# Shaping a nanobody against a Telluria peptide

The surface this nanobody covers is built from short stretches of helix and an adjoining loop. Much of it is alanine, valine and isoleucine, with several acidic side chains among them. It belongs to a putative modified peptide from the Telluria group, and the sequence here may be just one domain of it.

Target sequence: METVIGSDIDTVLDKLSRDDAFRAWVLDDPAAALASVGVAIDPRELPAIRSLPSKEVVMSARLAIKAKLASSAGAIPFFLSGKL

Starting nanobody: QWQLVESGGGLVQAGGSLRLSCTASGFTVSEFNMGWYRQTAGNEREWVALIFSNGLTKYADSVKGRFTISRDNAKNTVYLQMNSLKPEDTAVYYCTAFKQPGGFYLLKNWGQGTPVTVSS

Predicted starting complex, target first:
């Protein structure tokens, strides 16, 4: 039996909202950083130019970001391109 | 029904080697990203290694150069070769598959895992 685990998304958002080292890691080697919090995304799916919303935006828009990331696997690469 | 069974753990002296196995039933391991994680009592699971469906591998910094993840498609099995073991590698090791494409854990229940103890 298996399910999508909302707590793993919460872990990602917690780190993106407060952990500077994790944010830098995501920008440098996103496949490894995401694996550390339980997300396995093929590096070929990731944008070459990456950016993140500010910590403040992650905190203030948390529910909307969480809903987007949970809705499809394509949401993570799009998010890392800075377009959320 | 999808299942993963870990094996190969045990007691080993520091500097030694072990190979862990993760055999899948109900799905084909080469079609998914597969990972190894480890956990000590009272701590969150720590990522160890990942093999993508395309064969690319990634490792946590703490194990780079010492651990190798690999796959044998004929046996539907993923391996973790652990060399130069240290006491801090002591943990229960878990294998998992990821929701495709590029998703979160496919298997929520981590199961029993395979315990590894590295003595000094």
């Amino acid at each position: 039996m298996e399910t999508v685990i909302g707590s793993d998304i919460d872990t990602v958002l917690d780190k993106l909202s407060r952990d500077d080292a994790f944010r830098a890691w995501v920008l440098d080697d996103p496949a490894a950083a995401l694996a550390s919090v339980g997300v396995a995304i093929d590096p070929r799916e990731l944008p070459a130019i990456r950016s993140l919303p500010s910590k403040e935006v992650v905190m203030s828009a948390r529910l909307a970001i969480k809903a987007k990331l949970a809705s499809s696997a394509g949401a993570i690469p799009f998010f890392l391109s800075g377009k959320l | 029904q999808w299942q993963l069974v870990e094996s190969g753990g045990g007691l080993v002296q520091a500097g030694g080697s072990l190979r862990l196995s993760c055999t899948a039933s109900g799905f084909t391991v080469s079609e998914f990203n597969m990972g190894w994680y480890r956990q000590t009592a009272g701590n969150e699971r720590e990522w160890v290694a990942l093999i993508f469906s395309n064969g690319l591998t990634k490792y946590a910094d703490s194990v780079k150069g010492r651990f190798t993840i690999s796959r044998d498609n004929a046996k539907n099995t993923v391996y973790l070769q652990m060399n130069s073991l240290k006491p801090e590698d002591t943990a229960v090791y878990y294998c998992t598959a990821f929701k495709q494409p590029g998703g979160f854990y496919l298997l929520k229940n981590w199961g029993q895992g395979t315990p590894v103890t590295v003595s000094s």

Residues are numbered sequentially along each chain, not by an antibody scheme. At the start, the binder's framework meets the target from D29 to S36, while its three binding loops (CDR1, CDR2 and CDR3) gather around the target's G38 to R44. CDR3 also reaches the target's I5 and D8.

Every structure and outcome here is a computational prediction, and none comes from an assay. Each variant makes one substitution in the baseline, the best design so far, and is compared with it.

1. L to S at position 50, in CDR2, has a strongly negative predicted effect. The leucine rests against the target's A40, and with serine the binder has no reliable placement. A small polar group is probably poor cover for this nonpolar spot, so L50 stays.

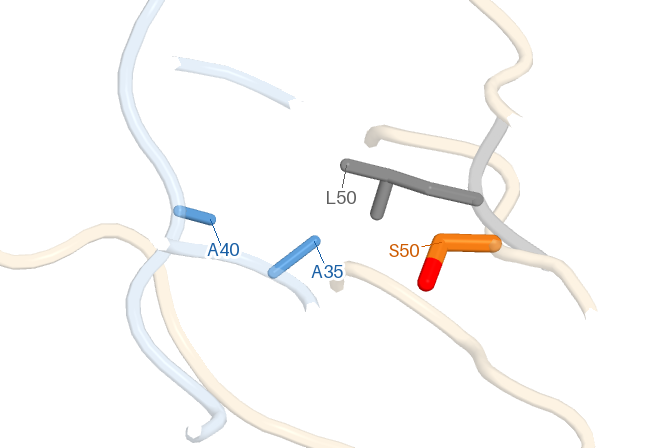
L to S at position 50, with the old side chain in gray, the new one in orange and the target's A35 and A40 in blue. Each close-up shows one of several predicted models, with close polar atoms joined by dashes; only those that persist from model to model count as bonds in the text.

2. For F to Y at position 104, in CDR3, the predicted effect is positive. Phenylalanine only grazes the target's G38, V39 and I76, whereas tyrosine settles against its I41. The added hydroxyl may help the ring find a better seat. Y104 joins the baseline.

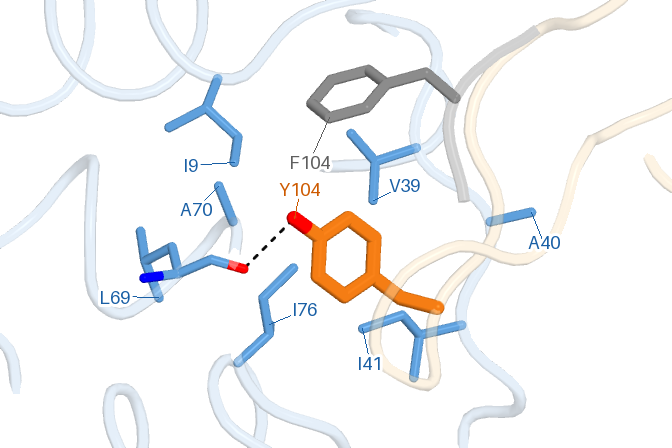
F to Y at position 104, with the old binder laid onto the new pose, near target residues including V39, I41 and I76.

3. K to Y at position 58, in CDR2, is predicted to have a large negative effect. Lysine forms a salt bridge with the target's D29, and the tyrosine variant yields no dependable complex. Losing the charge pair is the likely cause, and K58 is kept.

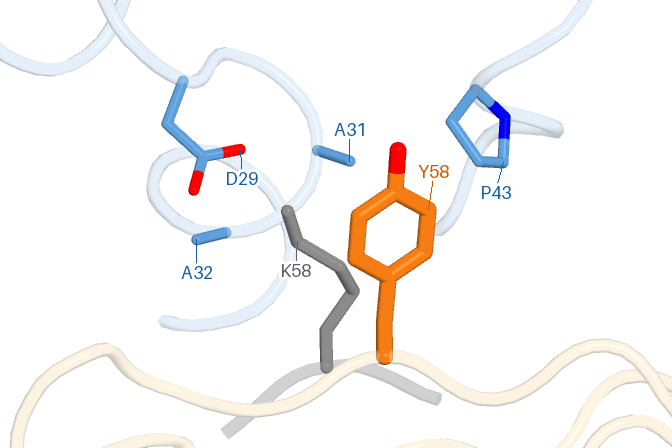
K to Y at position 58, beside the target's D29, A31, A32 and P43.

4. With K to Y at position 108, in CDR3, the prediction is sharply negative. This lysine has no consistent partner on the target in the current baseline, yet the variant cannot be placed with confidence. The contacts do not explain the result. K108 remains.

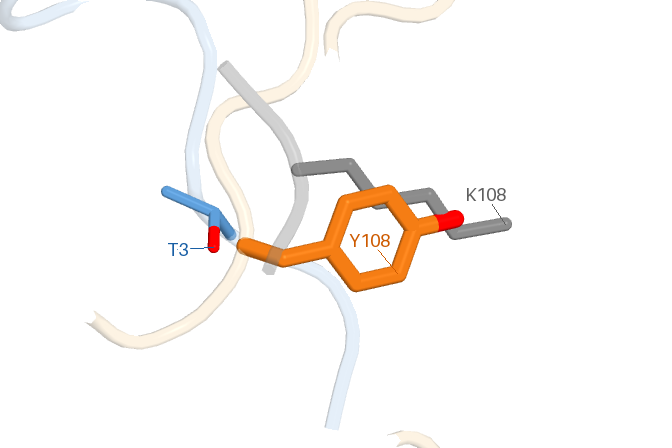
K to Y at position 108, near the target's T3.

5. F to S at position 98, in CDR3, has a negative predicted effect. The ring lies over the target's G38 and A40, while serine only brushes A40. The binder shifts, bringing K58 against the target's A32 and giving L106 and K108 backbone hydrogen bonds to the target's V4 and E2. These apparently cannot make up for the ring, so F98 stays.

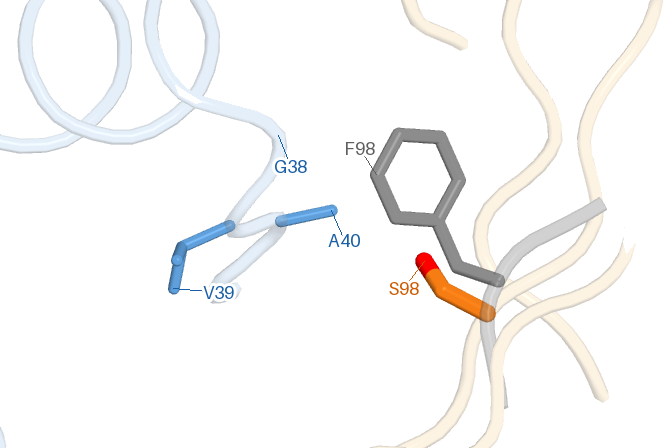
F to S at position 98, with the target's G38, V39 and A40.

6. N to S at position 54, in CDR2, comes out positive in the prediction. Both side chains hydrogen-bond to the target's D42, and the shorter serine may do so with a more comfortable fit. Elsewhere, the binder's Y105 gains contact with the target's I5. S54 is carried forward alongside Y104.

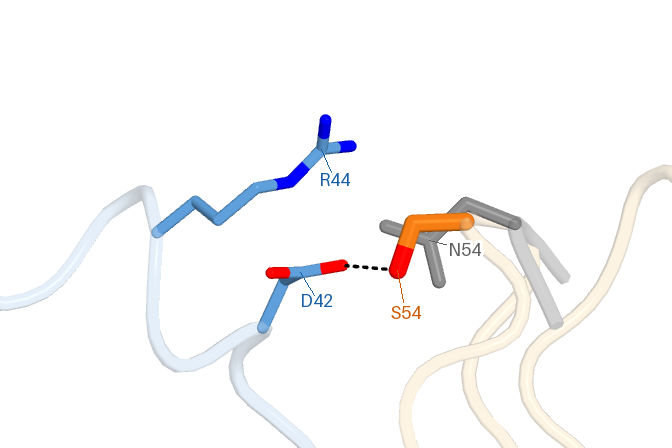
N to S at position 54, next to the target's D42 and R44.

7. The predicted effect of K to V at position 108 is negative. In this baseline the lysine makes a salt bridge with the target's D8, whereas valine just skims its I5. A short, uncharged side chain cannot pair with the acid, which may account for the loss. The baseline is unchanged.

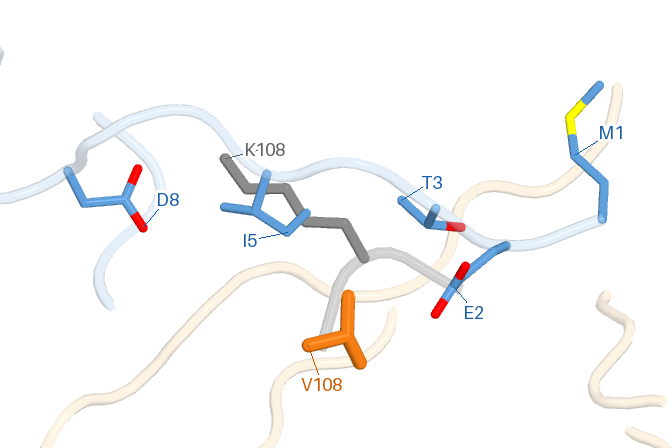
K to V at position 108, near target residues including I5 and D8.

8. S to K at position 54 gives a negative prediction. Serine's hydrogen bond to the target's D42 gives way to glancing contact with D42 and R44, and the binder's L56 also comes off R44. Lysine might seem a natural partner for aspartate, but its length and the nearby arginine probably work against it. S54 stays.

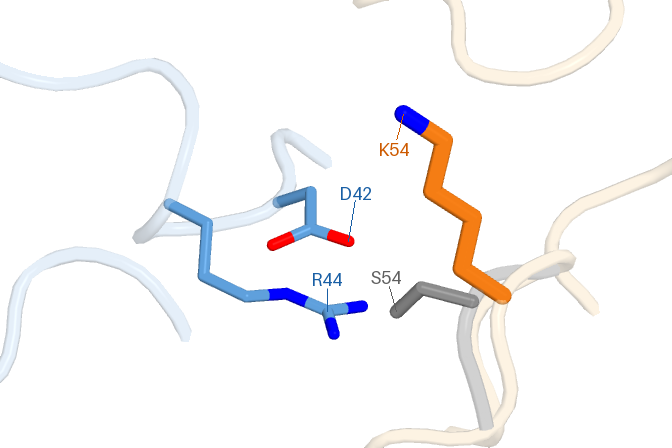
S to K at position 54, with the target's D42 and R44.

9. For Y to R at position 105, in CDR3, the predicted effect is positive. Tyrosine leans on the target's I5, while arginine lies against V4, and the binder changes its seating. Its K58 and F98 gain contact with the target's A32 and V39, and its Q100 hydrogen-bonds to the target's E45. In exchange, binder residues N33, W47 and L56 give up packing against A40, S36 and R44, respectively. The benefit may come from this wider rearrangement, and R105 enters the baseline.

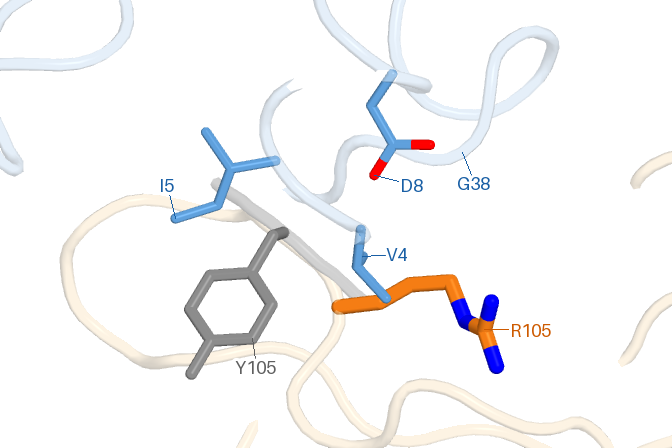
Y to R at position 105, among the target's V4, I5, D8 and G38.

10. G to F at position 102, in CDR3, has a negative predicted effect. Glycine hardly meets the target's I41 and A73. Phenylalanine sits against S72 and A73, but the binder's Q100 loses its bond to the target's E45. The loop may need glycine's flexibility more than extra contact, and G102 is retained.

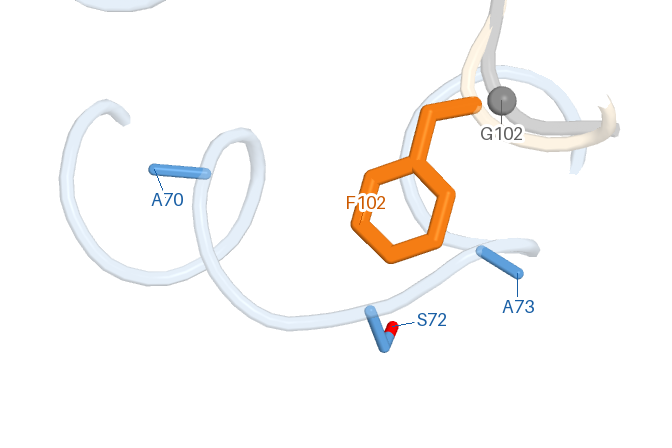
G to F at position 102, by the target's A70, S72 and A73.

11. With N to T at position 33, in CDR1, the prediction is negative. Asparagine hydrogen-bonds to the backbone of the target's A40, while threonine merely rests on that residue, perhaps too short to make the bond. The binder's F98 also loses contact with the target's V39. N33 stays.

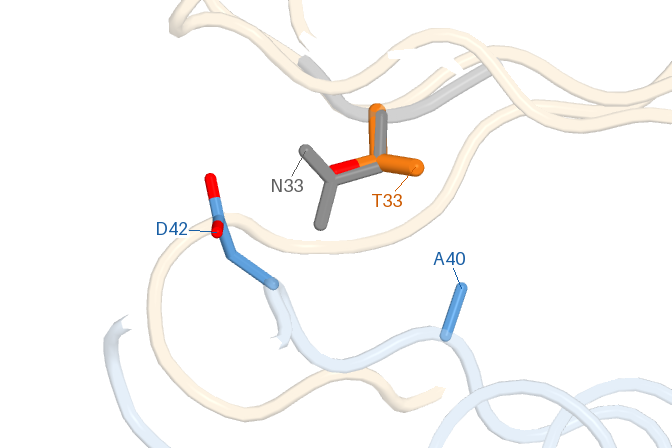
N to T at position 33, with the target's A40 and D42.

12. K to F at position 58 has a strongly negative predicted effect. By now the lysine lies along the target's A31 and A32 as well as pairing with D29, and phenylalanine leaves no trustworthy pose. Both aromatic replacements fare badly, which points to a need for the charge. The baseline keeps K58.

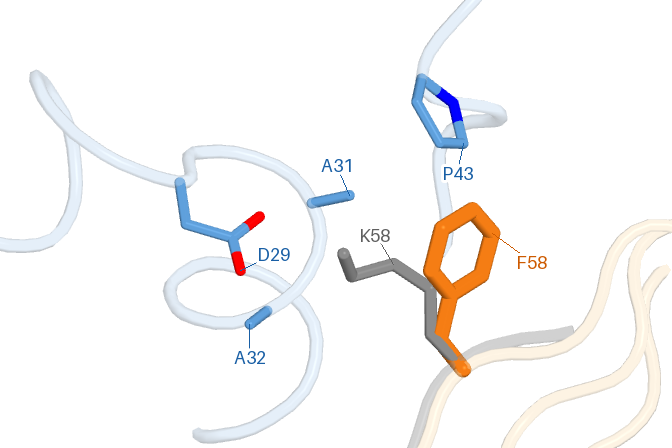
K to F at position 58, with the variant laid onto the earlier design's pose, near the target's D29, A31 and A32.

13. F to N at position 52, in CDR2, brings a large negative effect in the prediction. The ring spans the target's A40, I41, D42 and P43, and with asparagine the binder's placement becomes uncertain. A small amide presumably cannot replace that broad face, so F52 remains.

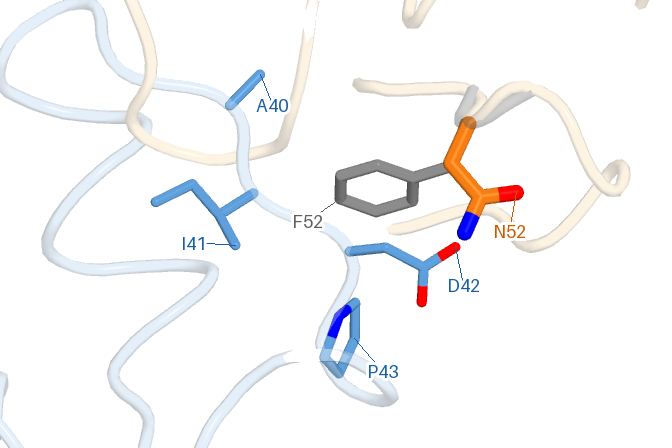
F to N at position 52, with the variant laid onto the earlier design's pose, along the target's A40 to P43.

14. For F to T at position 52, the predicted effect is strongly negative. Of the ring's partners, threonine keeps only the target's D42. The binder's W47 gains contact with S36, but its L50, K58 and Q100 let go of the target's A35, A32 and E45. This suggests that the ring also holds its neighbors in place, and it is kept.

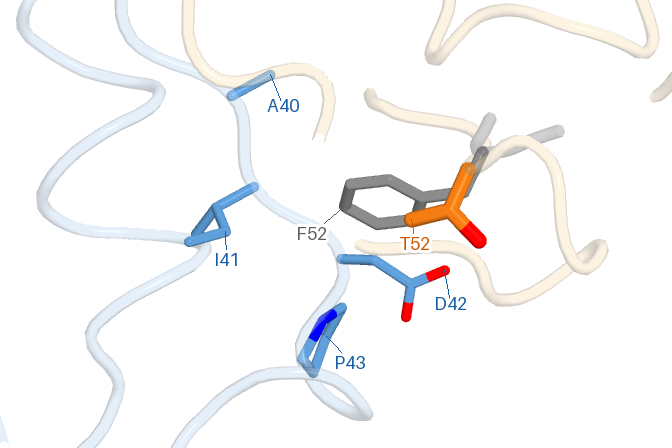
F to T at position 52, with the target's A40, I41, D42 and P43.

15. S to H at position 54 is predicted to be heavily negative. Histidine preserves the hydrogen bond to the target's D42 and presses against D42 and R44. The binder's R105 gains a salt bridge to the target's D8, but its F52 slips off A40. As with lysine, bulk here may disturb nearby packing. S54 stays.

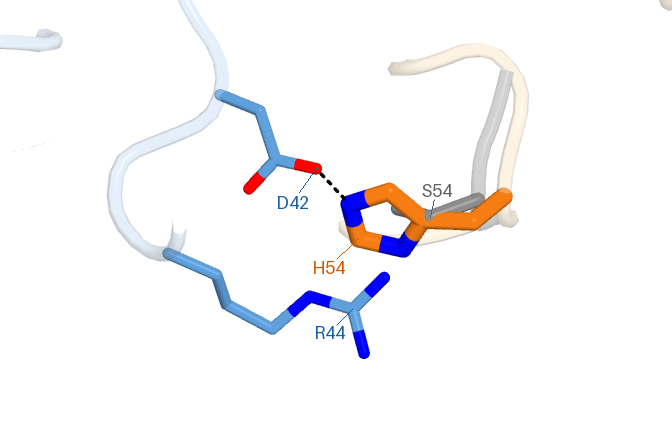
S to H at position 54, beside the target's D42 and R44.

16. R to S at position 105 has a negative predicted effect. Arginine's packing against the target's V4 dwindles to faint contact with V4, D8 and G38. The binder's W47 and L56 return to the target's S36 and R44, while its F98 and Q100 lose V39 and E45. This partly reverses variant 9, suggesting that arginine supports that arrangement. R105 is retained.

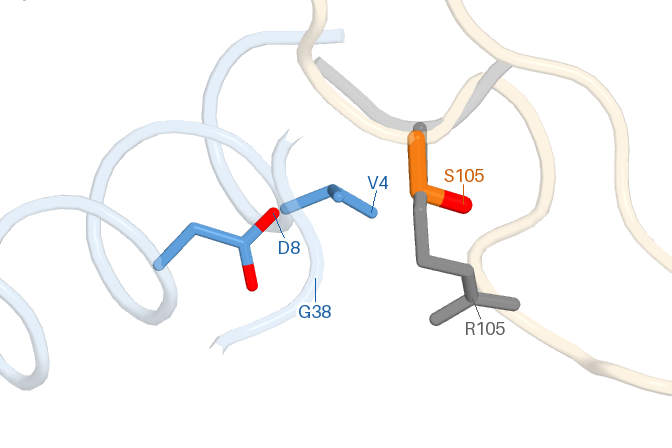
R to S at position 105, near the target's V4, D8 and G38.

17. With F to W at position 98, the predicted effect is large and negative. Tryptophan still covers the target's G38 and A40 and adds a hydrogen bond to the G38 backbone, but it loses V39. The binder's R105 pairs with the target's D8, while its L50 and Q100 lose A35 and E45. The larger ring probably fits less well, and F98 stays.

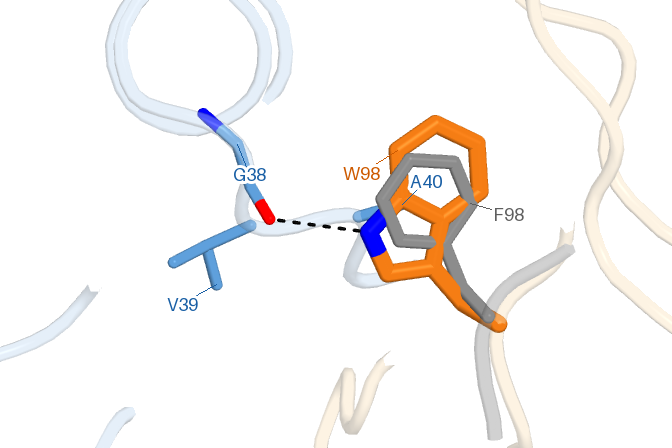
F to W at position 98, with the target's G38, V39 and A40.

The best design is variant 9, which combines N to S at position 54, F to Y at position 104 and Y to R at position 105. Their joint predicted effect relative to the start is strongly positive, and the interface is modelled with confidence.

Final nanobody: QWQLVESGGGLVQAGGSLRLSCTASGFTVSEFNMGWYRQTAGNEREWVALIFSSGLTKYADSVKGRFTISRDNAKNTVYLQMNSLKPEDTAVYYCTAFKQPGGYRLLKNWGQGTPVTVSS

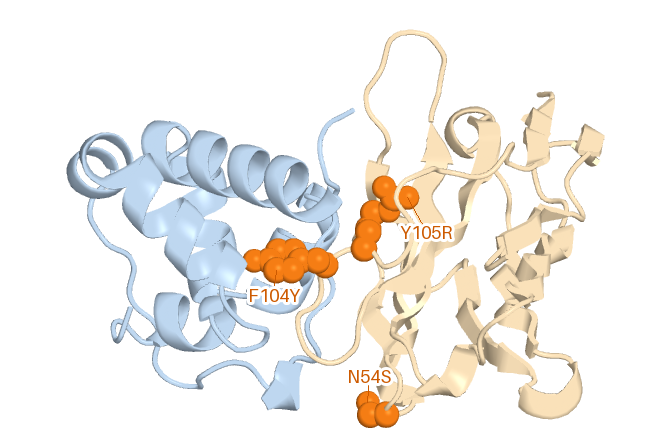
The whole final complex, with the target in pale blue, the binder in pale orange and the side chains that differ from the start as orange spheres.

Against this target, the predictions favor well-fitted nonpolar cover for its G38 to P43 stretch, supplied by the binder's L50, F52 and F98. Around that core they favor specific polar partners: lysine at 58 for the target's D29, asparagine at 33 for its A40 backbone and a small serine at 54 for its D42.

In CDR3, the preferred residue at 104 is tyrosine, which in the final model nestles among the target's I5, I9, V39 and I76 and hydrogen-bonds to its L69 backbone. Glycine is favored at 102, as are long, positively charged side chains at 105 and 108, both of which end up against the target's V4.

The predictions argue against small polar residues in the core, aromatics at 58 or 108, and added bulk at 54, 98 or 102. A new hydrogen bond or salt bridge is not enough by itself, since several variants gain one and still fall behind as existing contacts slip.